The target is a bacterial DUF4325 domain-containing protein.

Target sequence: MDIQLNKLIGDRCITAEQGQKLLAEIEPRLLAGENVTIDLTGIKTLLSLFLNNAIGPLFKHFDREQLDRLLSYANPSDSQRLTLDLILKNAEAYHRNPATKKAVDDTLARILEEMNI

Starting minibinder: SNSLQFPEVKKGGRVFIIMINLETQDHQVVEVKDSEDSIEKLMSKADKYFIKGDYKAVVKVMKDFNN

Nothing here was tested at the bench, so all structures and changes in binding are computed predictions.

Round 1 makes N66->K in the binder's C-terminal loop, where the asparagine has no stable contact with the target. Predicted affinity is essentially unchanged. The lysine also stays clear of the interface, which probably makes its charge irrelevant, and the starting design remains the baseline.

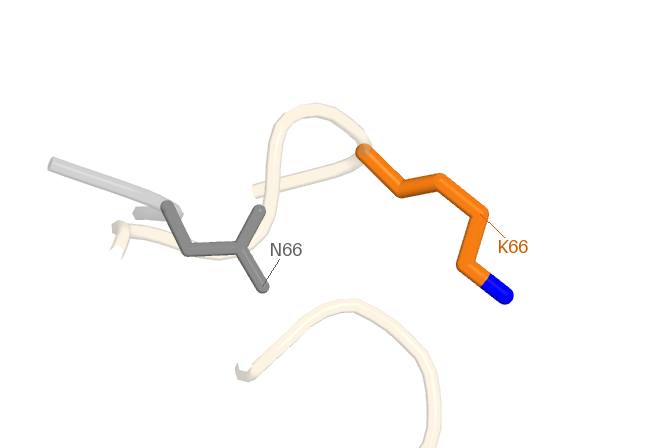
N66->K, with the old binder overlaid on the new pose and no target residue near enough to draw (in close-ups, old side chains are gray, new ones orange and target residues blue). Here and below, any dashes link polar atoms that lie close in one sampled model; the description keeps to bonds found in a majority of the models.

Round 2 combines I39->V, S44->M and F50->L in the binder's first helix. I39 grazes target I14 and L49, S44 grazes L47, and F50 rests against L86 and I87. The variant is predicted to bind about as well as the baseline and is not kept. As the binder shifts, V39 loses touch, M44 meets target L47 and L50 moves to L49. New hydrophobic contacts may offset those given up.

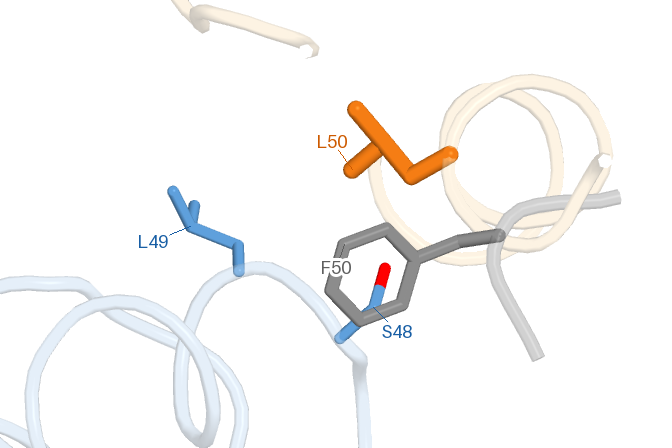
F50->L beside target S48 and L49, with the old binder overlaid on the new pose.

Round 3 tries Q25->K in the binder's third strand, where glutamine lies against target A103 and T107. The result is a predicted loss. Lysine retains only A103, and the binder moves, taking its L22 away from target Y94. A positive charge may be a poor match for this uncharged patch.

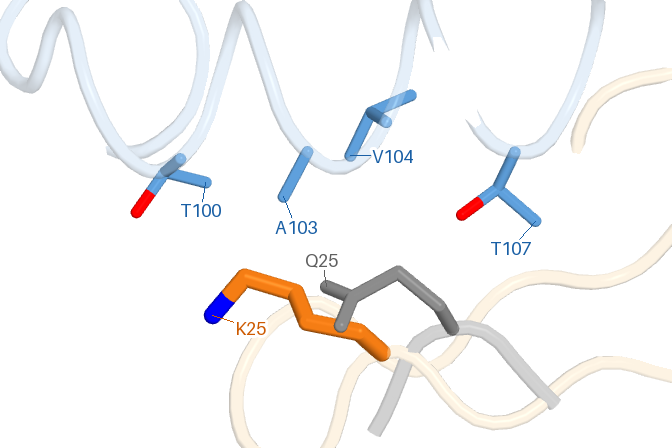
Q25->K with target T100, A103, V104 and T107.

Round 4 introduces V9->P in the binder's first strand, replacing a valine that touches target L112. Predicted binding holds level, and the baseline stands. Proline makes no lasting contact, but a shift brings binder I51 onto target L86, perhaps in compensation.

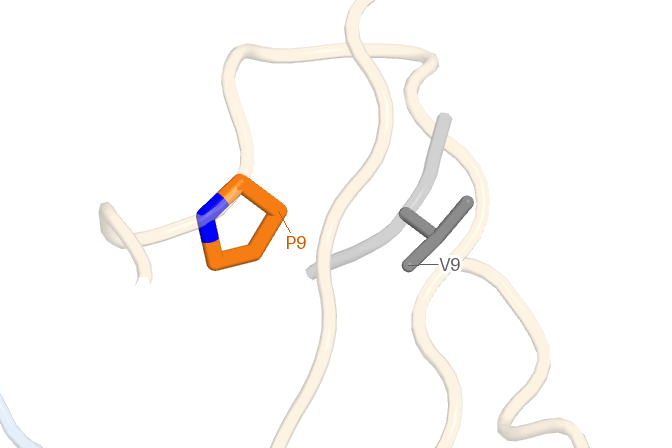
V9->P, with the old binder overlaid on the new pose and no target residue within drawing range.

Round 5 brings together I18->M, Q25->E and E40->L. I18, in the binder's second strand, sits against target L108 and I111, and Q25 against A103 and T107. E40, in the first helix, forms a salt bridge with target R12 and touches I14. Predicted affinity falls sharply, and the complex cannot be modelled reliably. Removing a salt bridge while altering the strand contacts could be responsible, but no single mutation can be blamed.

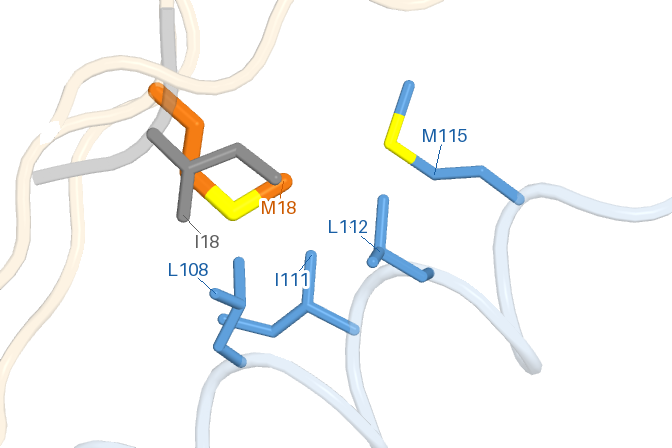
I18->M with target L108, I111, L112 and M115.

Round 6 makes I20->H in the second strand, where isoleucine nestles among target V104, T107, L108 and I111. This gives a large predicted gain and becomes the baseline. Histidine keeps only V104 and T107, and the binder settles differently: its Q5 hydrogen-bonds to target N52, K11 reaches L112, and H27 takes over from Q25 against T107. The flat, polar ring probably helps by allowing this new seating, since its own contacts are reduced.

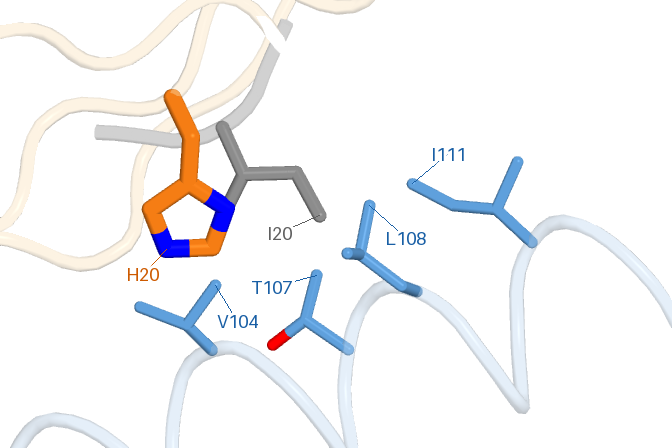
I20->H with target V104, T107, L108 and I111.

Round 7 tests S1->D, E36->W and D47->S. The binder's N-terminal S1 is free of the target, while in the first helix E36 pairs with target R12 and D47 hydrogen-bonds to both the backbone and side chain of S48. The design is predicted to bind far more weakly, with no dependable placement on the target. Tryptophan cannot form a salt bridge and serine lacks aspartate's reach, so either could contribute.

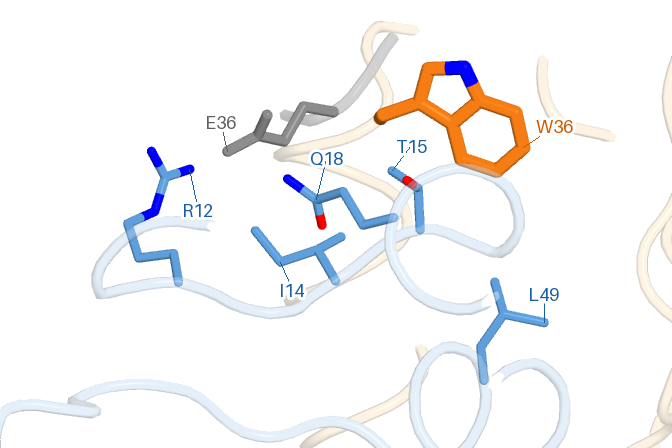
E36->W, with the variant overlaid on the earlier pose beside target R12, I14, T15, Q18 and L49.

Round 8 combines F16->H, L22->K and F50->Y. In the baseline, second-strand F16 touches target M115, loop residue L22 touches N90 and T100, and F50 lies against S48, L86 and I87. A large predicted loss follows. H16 disengages and K22 only brushes T100, while Y50 gives up I87 but hydrogen-bonds to N90. Binder P7, K11 and Q25 also lose contacts. Making hydrophobic positions 16 and 22 polar is a plausible cause, though neither mutation is isolated.

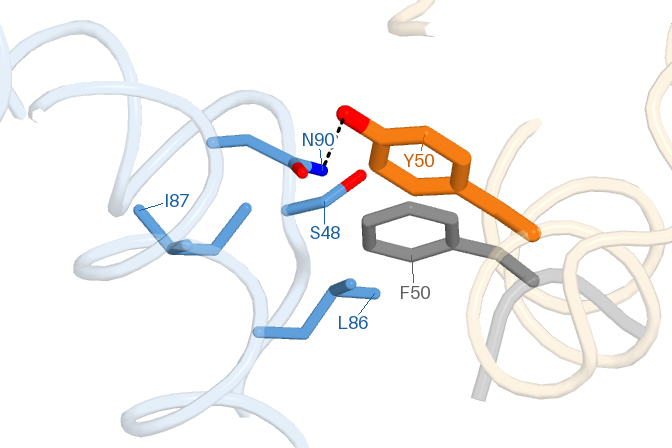
F50->Y with target S48, L86, I87 and N90.

Round 9 makes E36->L alone, replacing a glutamate that forms a salt bridge with target R12. Predicted affinity falls. Leucine lies against R12 and I14, and binder I39 picks up T15, but in this setting the added packing apparently does not repay the lost charge pairing.

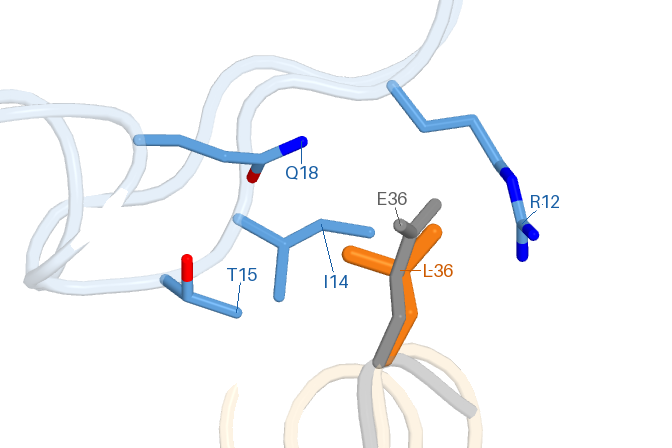
E36->L with target R12, I14, T15 and Q18.

Round 10 tries N2->Q, L4->Q and F16->R. In the binder's N-terminal loop, N2 has no settled partner and the L4 backbone hydrogen-bonds to target N90; F16 contacts M115. The predicted loss is large, and no trustworthy complex emerges. As in round 8, a polar residue replaces F16, which suggests that M115 prefers a hydrophobic neighbor, although the loop mutations could also be responsible.

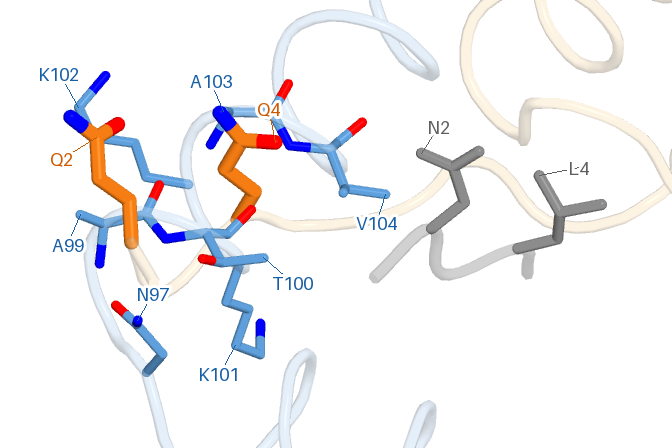
L4->Q and N2->Q, with the variant overlaid on the earlier pose near target N97 and A99 through V104.

Round 11 makes E8->Q, H27->Y and F50->Y. First-strand E8 touches target A16, third-strand H27 touches T107, and F50 meets S48, L86 and I87. The variant is predicted to bind more tightly, and all three mutations join H20 in the baseline. Q8 hydrogen-bonds to target E17, which a glutamate would tend to repel. Y27 spans T107 and I111, and Y50 keeps the phenylalanine's contacts while hydrogen-bonding to N90. Binder L22 loses N90 and Q25 loses A103. Each mutation could help, but the credit cannot be divided, and Y50 was also present in round 8's predicted loss.

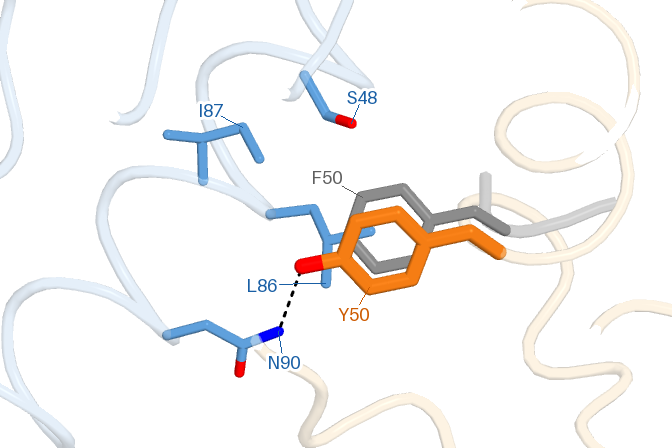
F50->Y with target S48, L86, I87 and N90.

Round 12 introduces I51->Q in the first helix, where isoleucine rests on target T83. Predicted affinity drops steeply. Glutamine hydrogen-bonds to T83 and the backbone of S79, yet binder N2 loses its hold on L86 and N90, and Q8 loses its bond to E17. The new bonds may come at the cost of hydrophobic packing and of a fit that supports more distant contacts.

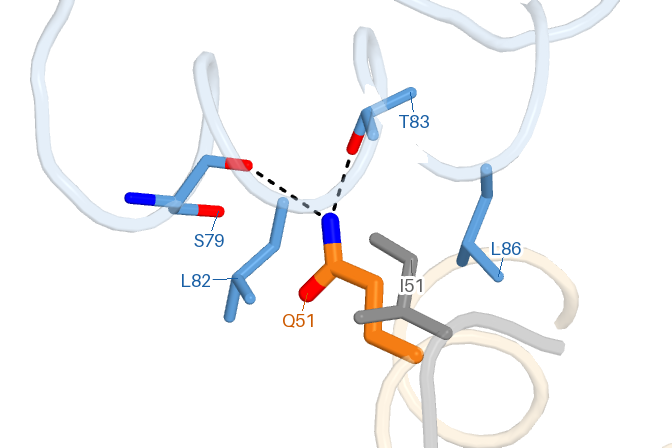
I51->Q with target S79, L82, T83 and L86.

Round 13 makes the reversion H20->I, replacing the histidine that contacts target V104 and T107. The design is predicted to bind much more weakly. Isoleucine touches V104, L108 and I111, and binder Q8 and Q25 pick up contacts, but Y27 leaves T107 and N2 lets go of L86 and N90. Together with round 6, this suggests that position 20 acts through the seating of the whole binder.

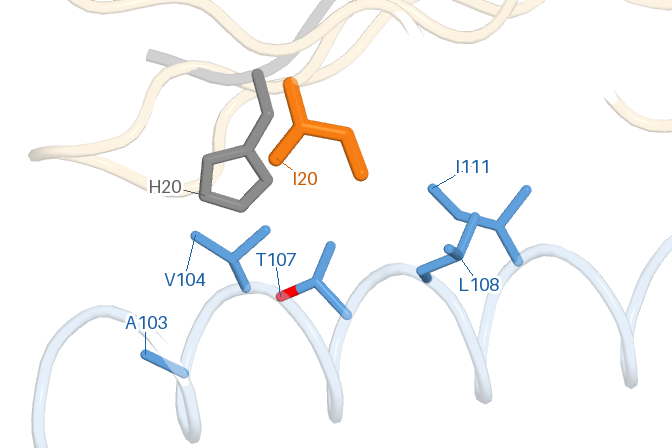
H20->I with target A103, V104, T107, L108 and I111.

Round 14 combines S3->P, H20->I and E36->L. Loop residue S3 skims target N90, H20 contacts V104 and T107, and E36 has its salt bridge to R12 and a hydrogen bond to Q18. There is no appreciable predicted change, so the baseline stays. P3 still skims N90, I20 touches V104, T107 and L108, and L36 lies against R12 and I14. Unlike in round 13, the N2 backbone keeps its bond to target N90, and binder K11 gains one to the L112 backbone. Proline may steady the loop, but the contacts do not fully explain why two mutations that each gave a predicted loss are tolerated here.

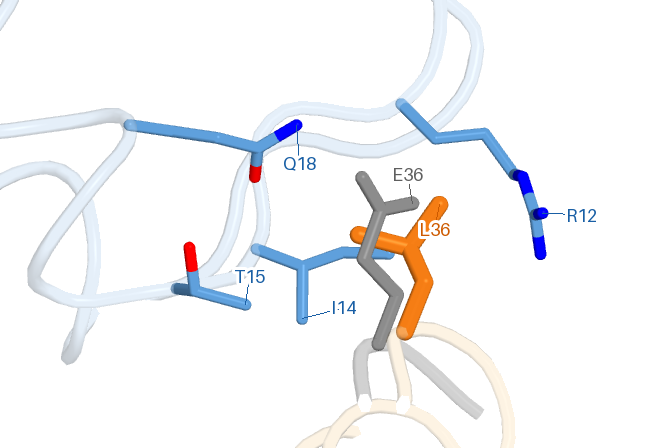
E36->L with target R12, I14, T15 and Q18.

Round 15 tests P7->F, E40->K and I51->L. Loop residue P7 touches target L108, E40 pairs with R12 and touches I14 and L47, and I51 meets T83. Predicted affinity stays about the same, and the mutations are not carried forward. F7 spreads across target Y94, V104 and L108, and L51 reaches L82 as well as T83. K40 keeps only I14, and binder D37 also loses its salt bridge to R12. Broader hydrophobic packing may be balancing poorer charge pairing.

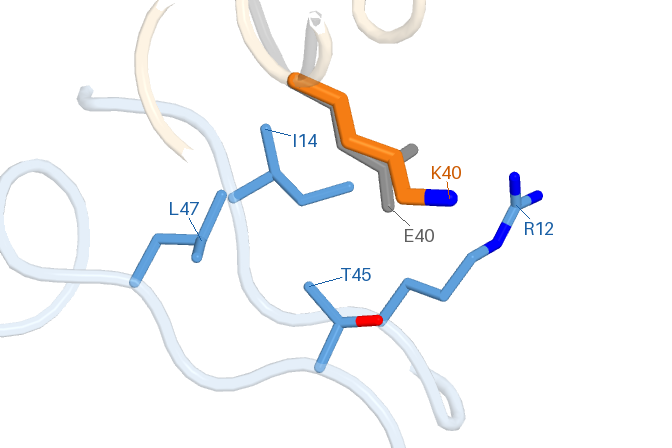
E40->K with target R12, I14, T45 and L47.

Round 16 makes L4->H, Q8->K and K11->W. L4 lightly touches target N90 and Q8 hydrogen-bonds to E17, while first-strand K11 lies along L112 and I117 and hydrogen-bonds to the I117 backbone. The outcome is a large predicted loss. None of the new residues holds a contact, even K8 with its charge opposite to E17. Binder Q5 leaves Y94, and P7 and I18 leave L108. The first strand seems to have lost its attachment, though the mutation responsible is unknown.

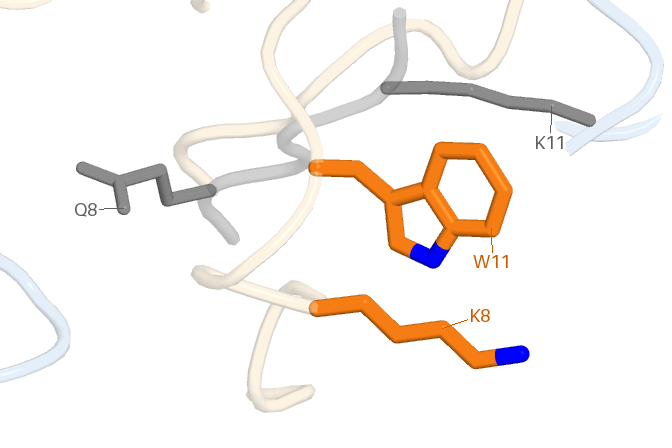
K11->W and Q8->K, with the old binder overlaid on the new pose and no target residue close enough to show.

The best design is the round 11 baseline, carrying E8->Q, I20->H, H27->Y and F50->Y. It is predicted to bind far more tightly than the start, with a confidently modelled interface.

Final sequence: SNSLQFPQVKKGGRVFIIMHNLETQDYQVVEVKDSEDSIEKLMSKADKYYIKGDYKAVVKVMKDFNN

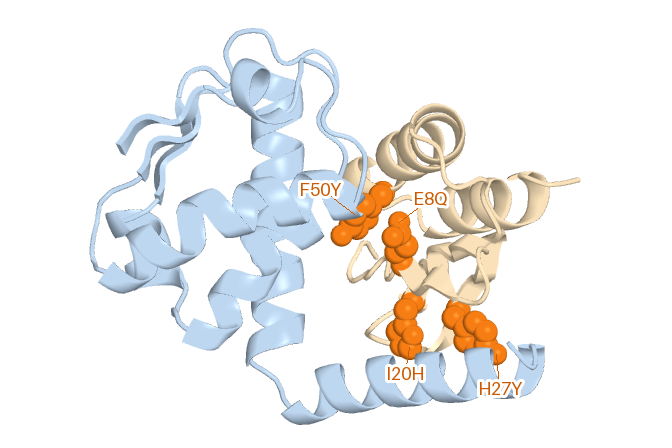
The final complex, with the target pale blue, the binder pale orange and side chains that differ from the start as orange spheres.

The predictions favor a binder whose strands cover the target's largely hydrophobic stretch from V104 to I117. Histidine at binder position 20, against V104 and T107, is the best-supported choice, although its advantage over isoleucine depends on the surrounding sequence. Around it, the favored design has hydrophobic F16 and I18, aromatic Y27, and K11 reaching the I117 backbone. Neutral Q8 and positive K10 meet target E17, and the N-terminal loop hydrogen-bonds to N90.

On the binder's first helix, the predictions favor acidic residues at 36, 37 and 40 around target R12, aspartate at 47 for S48, tyrosine at 50 for L86, I87 and N90, and an aliphatic residue at 51 for T83. As single mutations, they disfavor lysine at 25, glutamine at 51, leucine at 36 and a return to isoleucine at 20. Polar residues at 16 and the replacement of D47, Q8 or K11 also look risky, though that evidence comes only from combined mutations. Extra local packing or hydrogen bonds are best judged by whether the rest of the modelled interface stays in place.